The target is the phage gp6-like head-tail connector protein.

Target sequence: MIALELAKLHARIDGDEEDTLLQLLLDGAVEHCRAYLNCPLYADEQEQVAGEAAGDTEGVVLNKDIQTAILLTFSWRYAHREDTAERPLAADRLLDKYRKRPGV

Starting binder sequence: SLKREIEDYLEYVKRERRENTRPVISKFLDQAINLAKDILKEIKDVLAAGDEDMGEKKRKVQRKLDILMAAVFFLLT

Predicted starting complex, target first:
């Protein structure tokens, strides 16, 4: 969905010794943002077509706003790995207009 | 010690895996268990080798453990 190298560039991470672990962290950031969106998140329009055929009609395709929110979430967790604080509000603001809310 | 810390953490993640059956969470935790096992092997190899740069190698292993813990904590919270 998002290239690990892009996430590493955003977080200013050098080297490749930690790539498998960083990929797990990135996958968690994607799922965290997807949970906030409260709908399926597709990597591209091809995935959307397949998901809608399977009955998931309320999803959203990855765009620059969602990508930035994921990158912010990744970078925050990497920098604050011992903290329990929520990710930056800026990430939530980028996701809000795509978010599926109860009662709509 | 770092080795014991990694052993304790591996057992913690195994416990969380047994208690969580949701598909997305359980797949994530399975991957985390495998990574914890790899980190444990790495520290064992570092200690067995006993090279001049053991201190730097330990710090790299510690960083890997820190990232794994952040990823697991991120999911479970």
């Amino acid at each position: 969905m998002i290239a690990l190298e892009l996430a590493k560039l955003h977080a200013r991470i050098d080297g490749d010794e930690e790539d498998t672990l960083l990929q797990l962290l990135l996958d968690g950031a994607v799922e965290h943002c997807r949970a906030y969106l409260n709908c399926p998140l597709y990597a591209d329009e091809q995935e959307q077509v397949a998901g809608e055929a399977a009955g998931d009609t309320e999803g959203v395709v990855l765009n620059k706003d969602i990508q930035t929110a994921i990158l912010l979430t990744f970078s925050w967790r990497y920098a604050h790995r011992e903290d329990t604080a929520e990710r930056p509000l800026a990430a939530d603001r980028l996701l809000d207009k795509y978010r599926k809310r109860p009662g709509v | 010690s770092l080795k014991r810390e990694i052993e304790d953490y591996l057992e913690y993640v195994k416990r969380e895996r047994r208690e969580n059956t949701r598909p997305v969470i359980s797949k994530f935790l399975d991957q985390a268990i495998n990574l914890a096992k790899d980190i444990l092997k790495e520290i064992k190899d570092v200690l067995a080798a006993g090279d001049e740069d053991m201190g730097e190698k330990k710090r790299k292993v510690q960083r890997k453990l820190d990232i794994l813990m952040a990823a697991v904590f991120f999911l479970l919270t």

All the structures and outcomes described here are model predictions, and none is an experimental measurement.

The first variant, L68V in binder helix 3, is less likely to bind than the starting design, by the model. L68 rests against target L21, and with valine there the binder can no longer be placed with confidence. The shorter, beta-branched side chain probably falls short of that leucine. The starting design remains the incumbent.

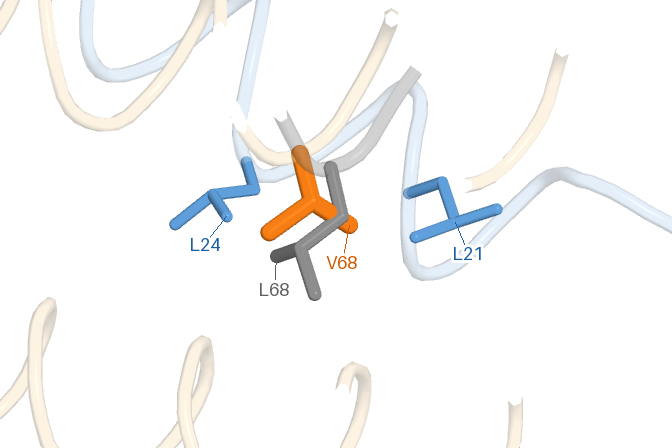
L68V beside target L21 and L24, with the old side chain in gray, the new one in orange and target residues in blue. Throughout, dashed lines are the polar contacts of just the one model drawn; some don't hold up in repeat predictions, and the text doesn't count them.

K60A, earlier in the same helix, leaves the predicted chance of binding about where it was. The lysine only grazes target E17 and the alanine has no lasting partner, so there seems to be little to lose here. The substitution is not kept.

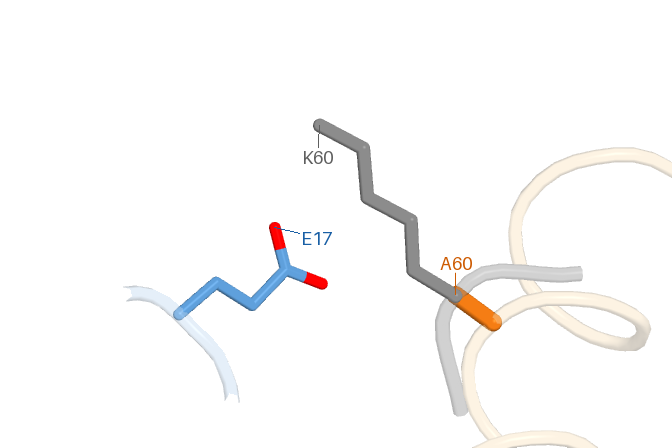
K60A near target E17.

With Q31Y in helix 2, the model finds binding about as likely as before. Tyrosine lies against target L24 just as glutamine does, while binder F74 loses its contacts with target G28, A29 and H32. The larger ring brings no net benefit, and Q31 stays.

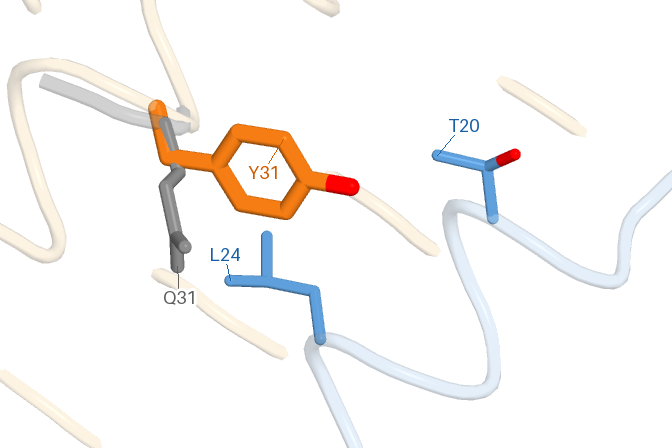
Q31Y with target T20 and L24.

A32L, one residue along, makes binding less likely in the model. The alanine only brushes target L24, and the leucine variant has no reliable docking arrangement. A light contact need not mean spare room: leucine may crowd either the target or the binder's own helices.

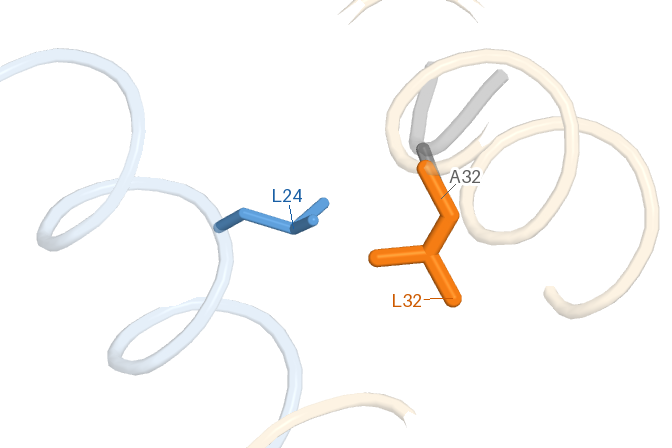
A32L laid onto the earlier design's pose, next to target L24.

The model also rates A71M, in helix 3, less likely to bind. A71 sits against target L24 and L25, and methionine leaves the complex poorly defined. The methyl group presumably lets the helices approach closely, whereas a long side chain would hold them apart.

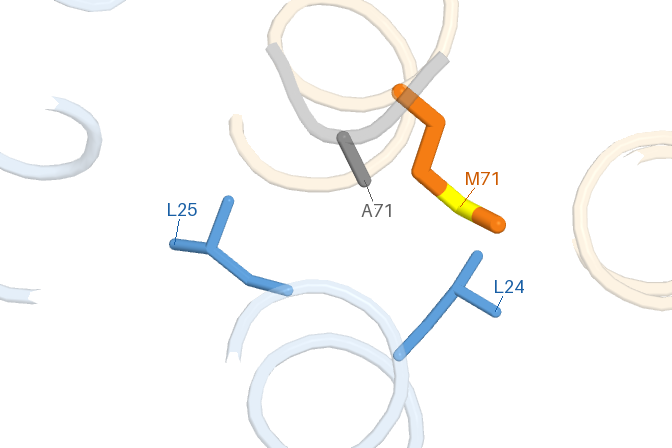
A71M superposed on the earlier design's pose, with target L24 and L25.

D66G is neither more nor less likely to bind, by the model. In helix 3, D66 leans on target R81 and forms a salt bridge with it, whereas glycine hardly reaches the arginine. That ion pair appears dispensable, and the incumbent is unchanged.

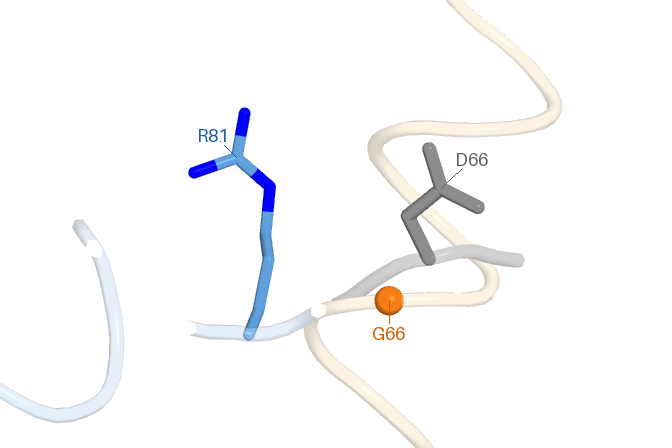
D66G beside target R81.

At the next position, I67Y lowers the predicted likelihood of binding. I67 nestles among target E18, L21, L22 and Y78, and the tyrosine variant yields no trustworthy placement. This largely hydrophobic hollow seems to suit a compact aliphatic group better than a long ring tipped with a hydroxyl.

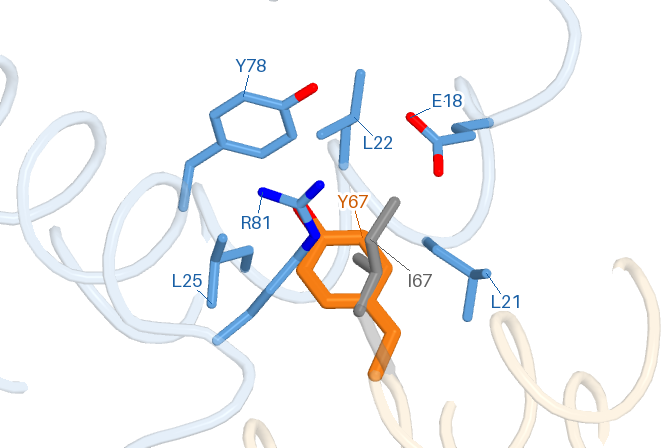
I67Y among target E18, L21, L22, L25, Y78 and R81.

A70I, a turn further along helix 3, makes no appreciable difference to the modelled chance of binding. Alanine sits against target R77, while isoleucine only skims L25 and R77. Binder F74 gains target W76 but loses G28 and A29, and binder D66 stops packing against target R81. The added bulk apparently just redistributes contacts, and A70 is retained.

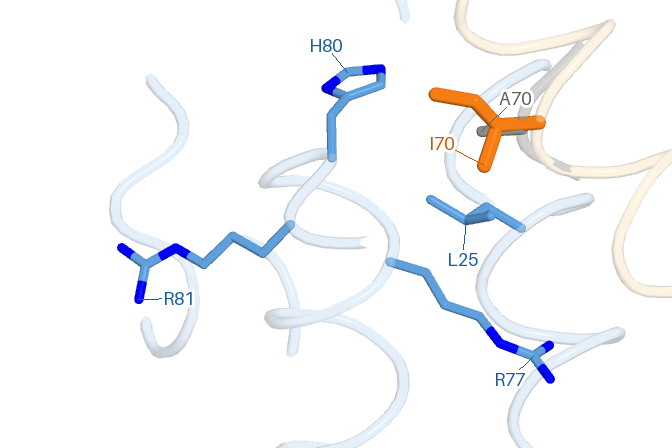
A70I with target L25, R77, H80 and R81.

F74L, near the end of helix 3, is far more likely to bind, by the model. Phenylalanine contacts target L25, G28, A29, H32, T73 and R77. Leucine gives up L25, keeps the rest and adds a backbone hydrogen bond to H32, while binder L75 comes to rest on target E31. The smaller side chain probably fits this recess better and lets the helix end settle. This variant becomes the incumbent.

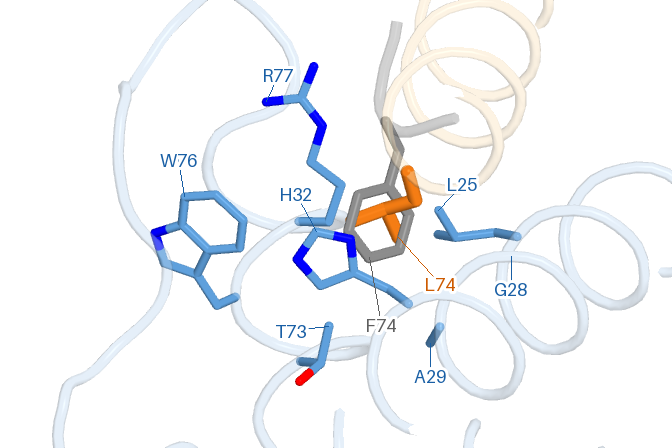
F74L surrounded by target L25, G28, A29, H32, T73, W76 and R77.

Adding the neighbouring substitution F73D makes predicted binding more likely again. The phenylalanine lies against target R77; aspartate preserves that contact and adds a salt bridge, a plausible source of the gain. Elsewhere, binder R22 pairs with target E31, and binder R63 is no longer close to the like charge of target R81. The incumbent is now F73D+F74L.

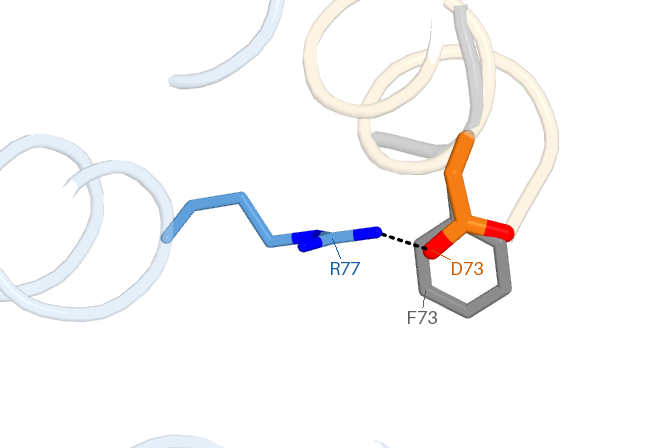
F73D next to target R77.

V24T, in helix 2, is about as likely to bind as this incumbent, according to the model. Valine makes only glancing contact with target E31, and threonine makes none that persists. The position looks peripheral in this background, and V24 stays.

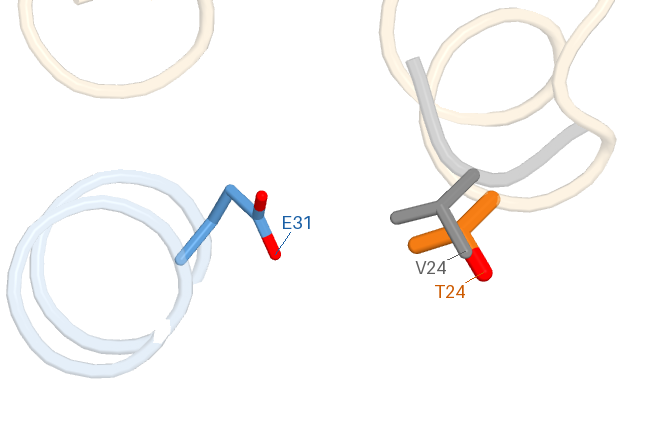
V24T near target E31.

For F28K, also in helix 2, the model finds binding more likely. Phenylalanine covers target L24, D27 and G28. Lysine still lies along L24 and D27 and forms a salt bridge with D27, so it appears to supply both a hydrocarbon stem and a matching charge.

The surroundings shift too. Binder I25 meets target E31, binder L75 moves from target E31 to G28, and binder L35 loses target L24. The backbone hydrogen bond to target H32 passes from binder L74 to binder T77. F28K+F73D+F74L is carried forward.

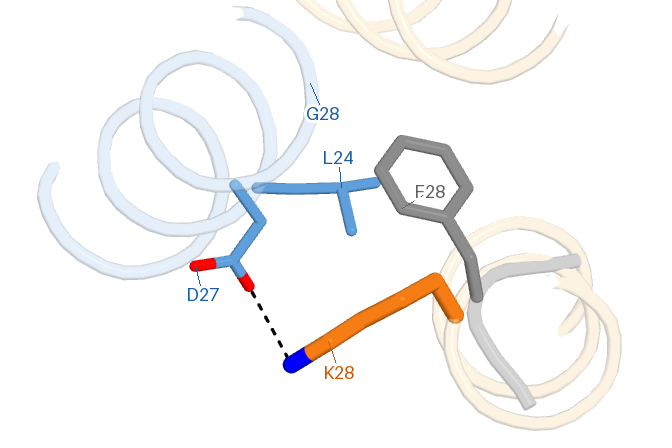
F28K with target L24, D27 and G28.

R22N, in the loop before helix 2, leaves binding about equally likely in the model. Arginine forms a salt bridge with target E31 but also sits near the positive charge of target R34, and asparagine engages neither. The lost attraction and relieved repulsion may roughly cancel. The incumbent stands.

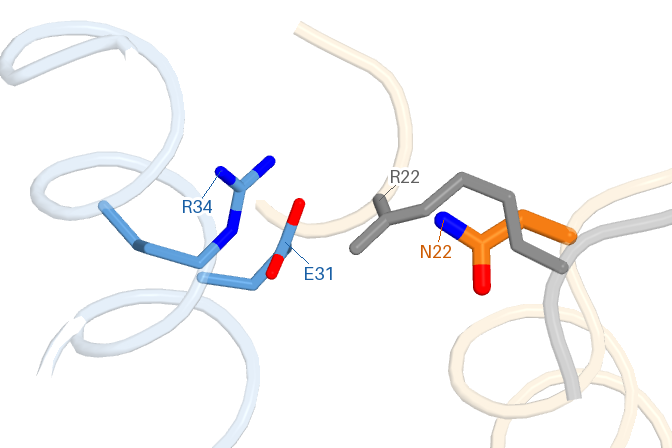
R22N near target E31 and R34.

The predicted likelihood of binding holds steady with L35M in helix 2. Leucine contacts target T20 and L21, and methionine keeps both while also reaching L24. Either hydrophobic side chain seems adequate for this patch, and L35 is retained.

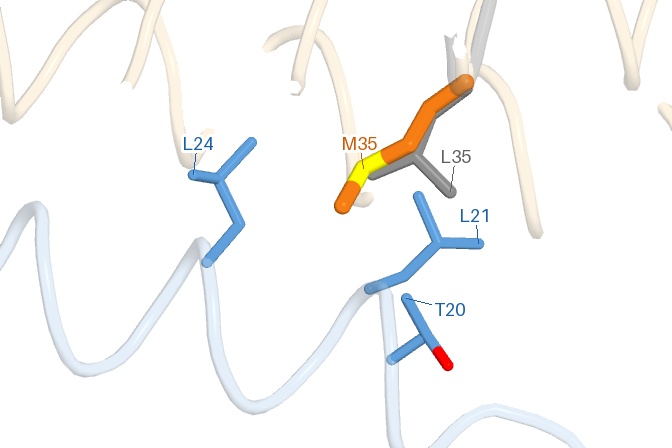
L35M beside target T20, L21 and L24.

R22D comes out about as likely to bind as the incumbent, by the model. Reversing the charge removes the bridge to target E31 without establishing one to target R34. Since arginine, asparagine and aspartate all fare alike, this loop position probably contributes little, and R22 stays.

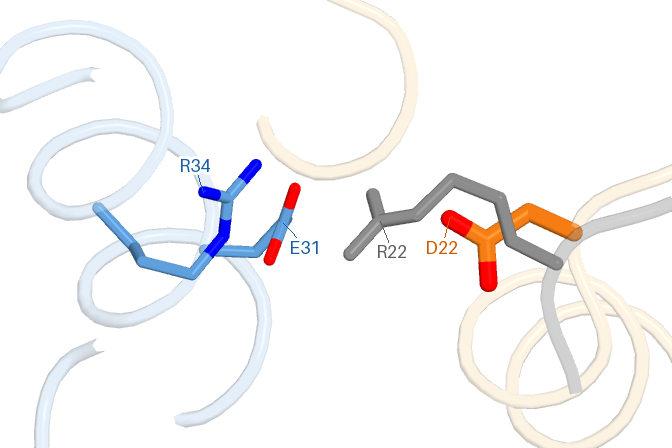
R22D with target E31 and R34.

Back in helix 3, L74I is predicted to be less likely to bind. Isoleucine keeps target G28, A29, H32 and R77 but loses T73, and the backbone hydrogen bond between binder T77 and target H32 disappears. New contacts from binder L35 to target L24 and from binder I67 to target Y78 do not compensate. As the two side chains are isomers, shape is the likely cause, with branching next to the backbone fitting less well.

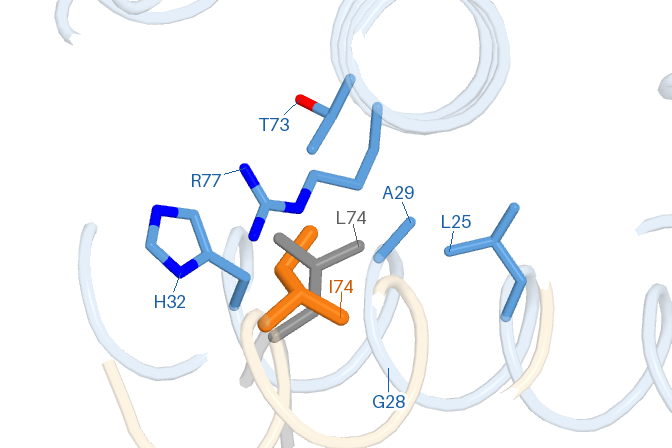
L74I among target L25, G28, A29, H32, T73 and R77.

With L75D, the design is far less likely to bind, by the model. L75, at the end of helix 3, lies over target G28, and the aspartate variant has no dependable bound structure. Glycine offers a bare stretch of helix that leucine can cover. A carboxylate there would probably be partly buried and repelled by target D27 and E31.

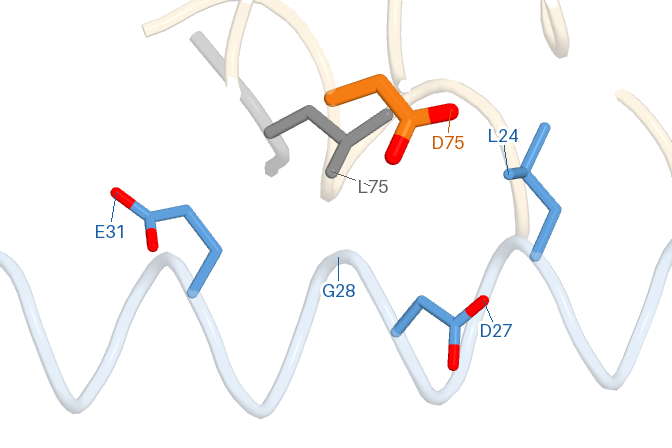
L75D laid onto the earlier design's pose, with target L24, D27, G28 and E31.

L74K likewise makes binding far less likely in the model. Lysine still touches target G28 and H32, but loses the leucine's packing with A29, T73 and R77 and brings its positive charge near that arginine. Binder I67 gains target Y78, to little avail. Poorer filling of the recess and charge repulsion probably both contribute.

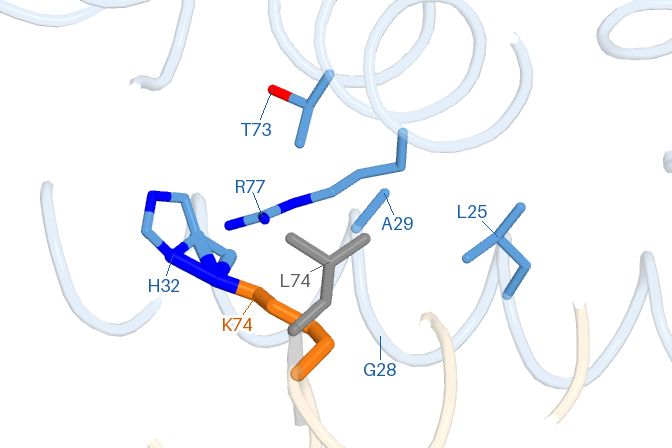
L74K with target L25, G28, A29, H32, T73 and R77.

The best design of the series is F28K+F73D+F74L, which has a confidently predicted interface and is far more likely to bind than the starting design, by the model.

Final binder sequence: SLKREIEDYLEYVKRERRENTRPVISKKLDQAINLAKDILKEIKDVLAAGDEDMGEKKRKVQRKLDILMAAVDLLLT

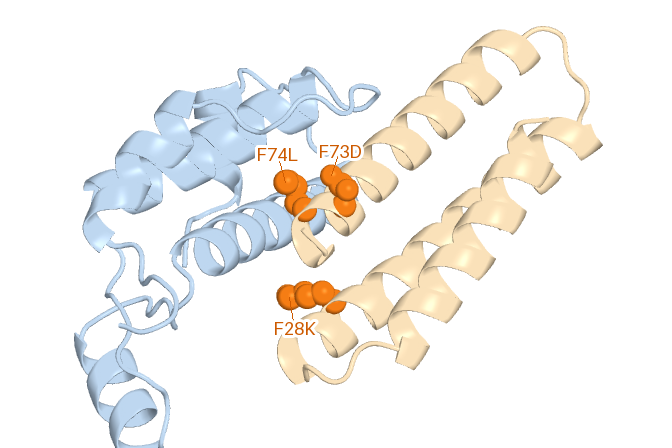
The whole final complex, with the target in pale blue, the binder in pale orange and the side chains of F28K+F73D+F74L as orange spheres.

Against this target, the predictions favor a closely fitted hydrophobic face on binder helix 3. Position 74 does best with leucine, ahead of phenylalanine, isoleucine and lysine, in the recess formed by target G28, A29, H32, T73 and R77. The face also calls for aliphatic I67 and L68 around target L21, a small A71 against target L24 and L25, and a nonpolar L75 over target G28. On helix 2, position 32 is better left small, and position 35 accepts leucine or methionine.

Beside that face, the predictions favor complementary charges over aromatic rings: aspartate at binder 73 for target R77, and lysine at binder 28 for target D27. Not every salt bridge matters, since those from binder R22 and D66 can be removed at no evident predicted cost. The things to avoid are extra bulk at binder positions 32, 67 and 71, beta-branched replacements for the leucines at 68 and 74, and above all a charge within the hydrophobic face, such as lysine at 74 or aspartate at 75.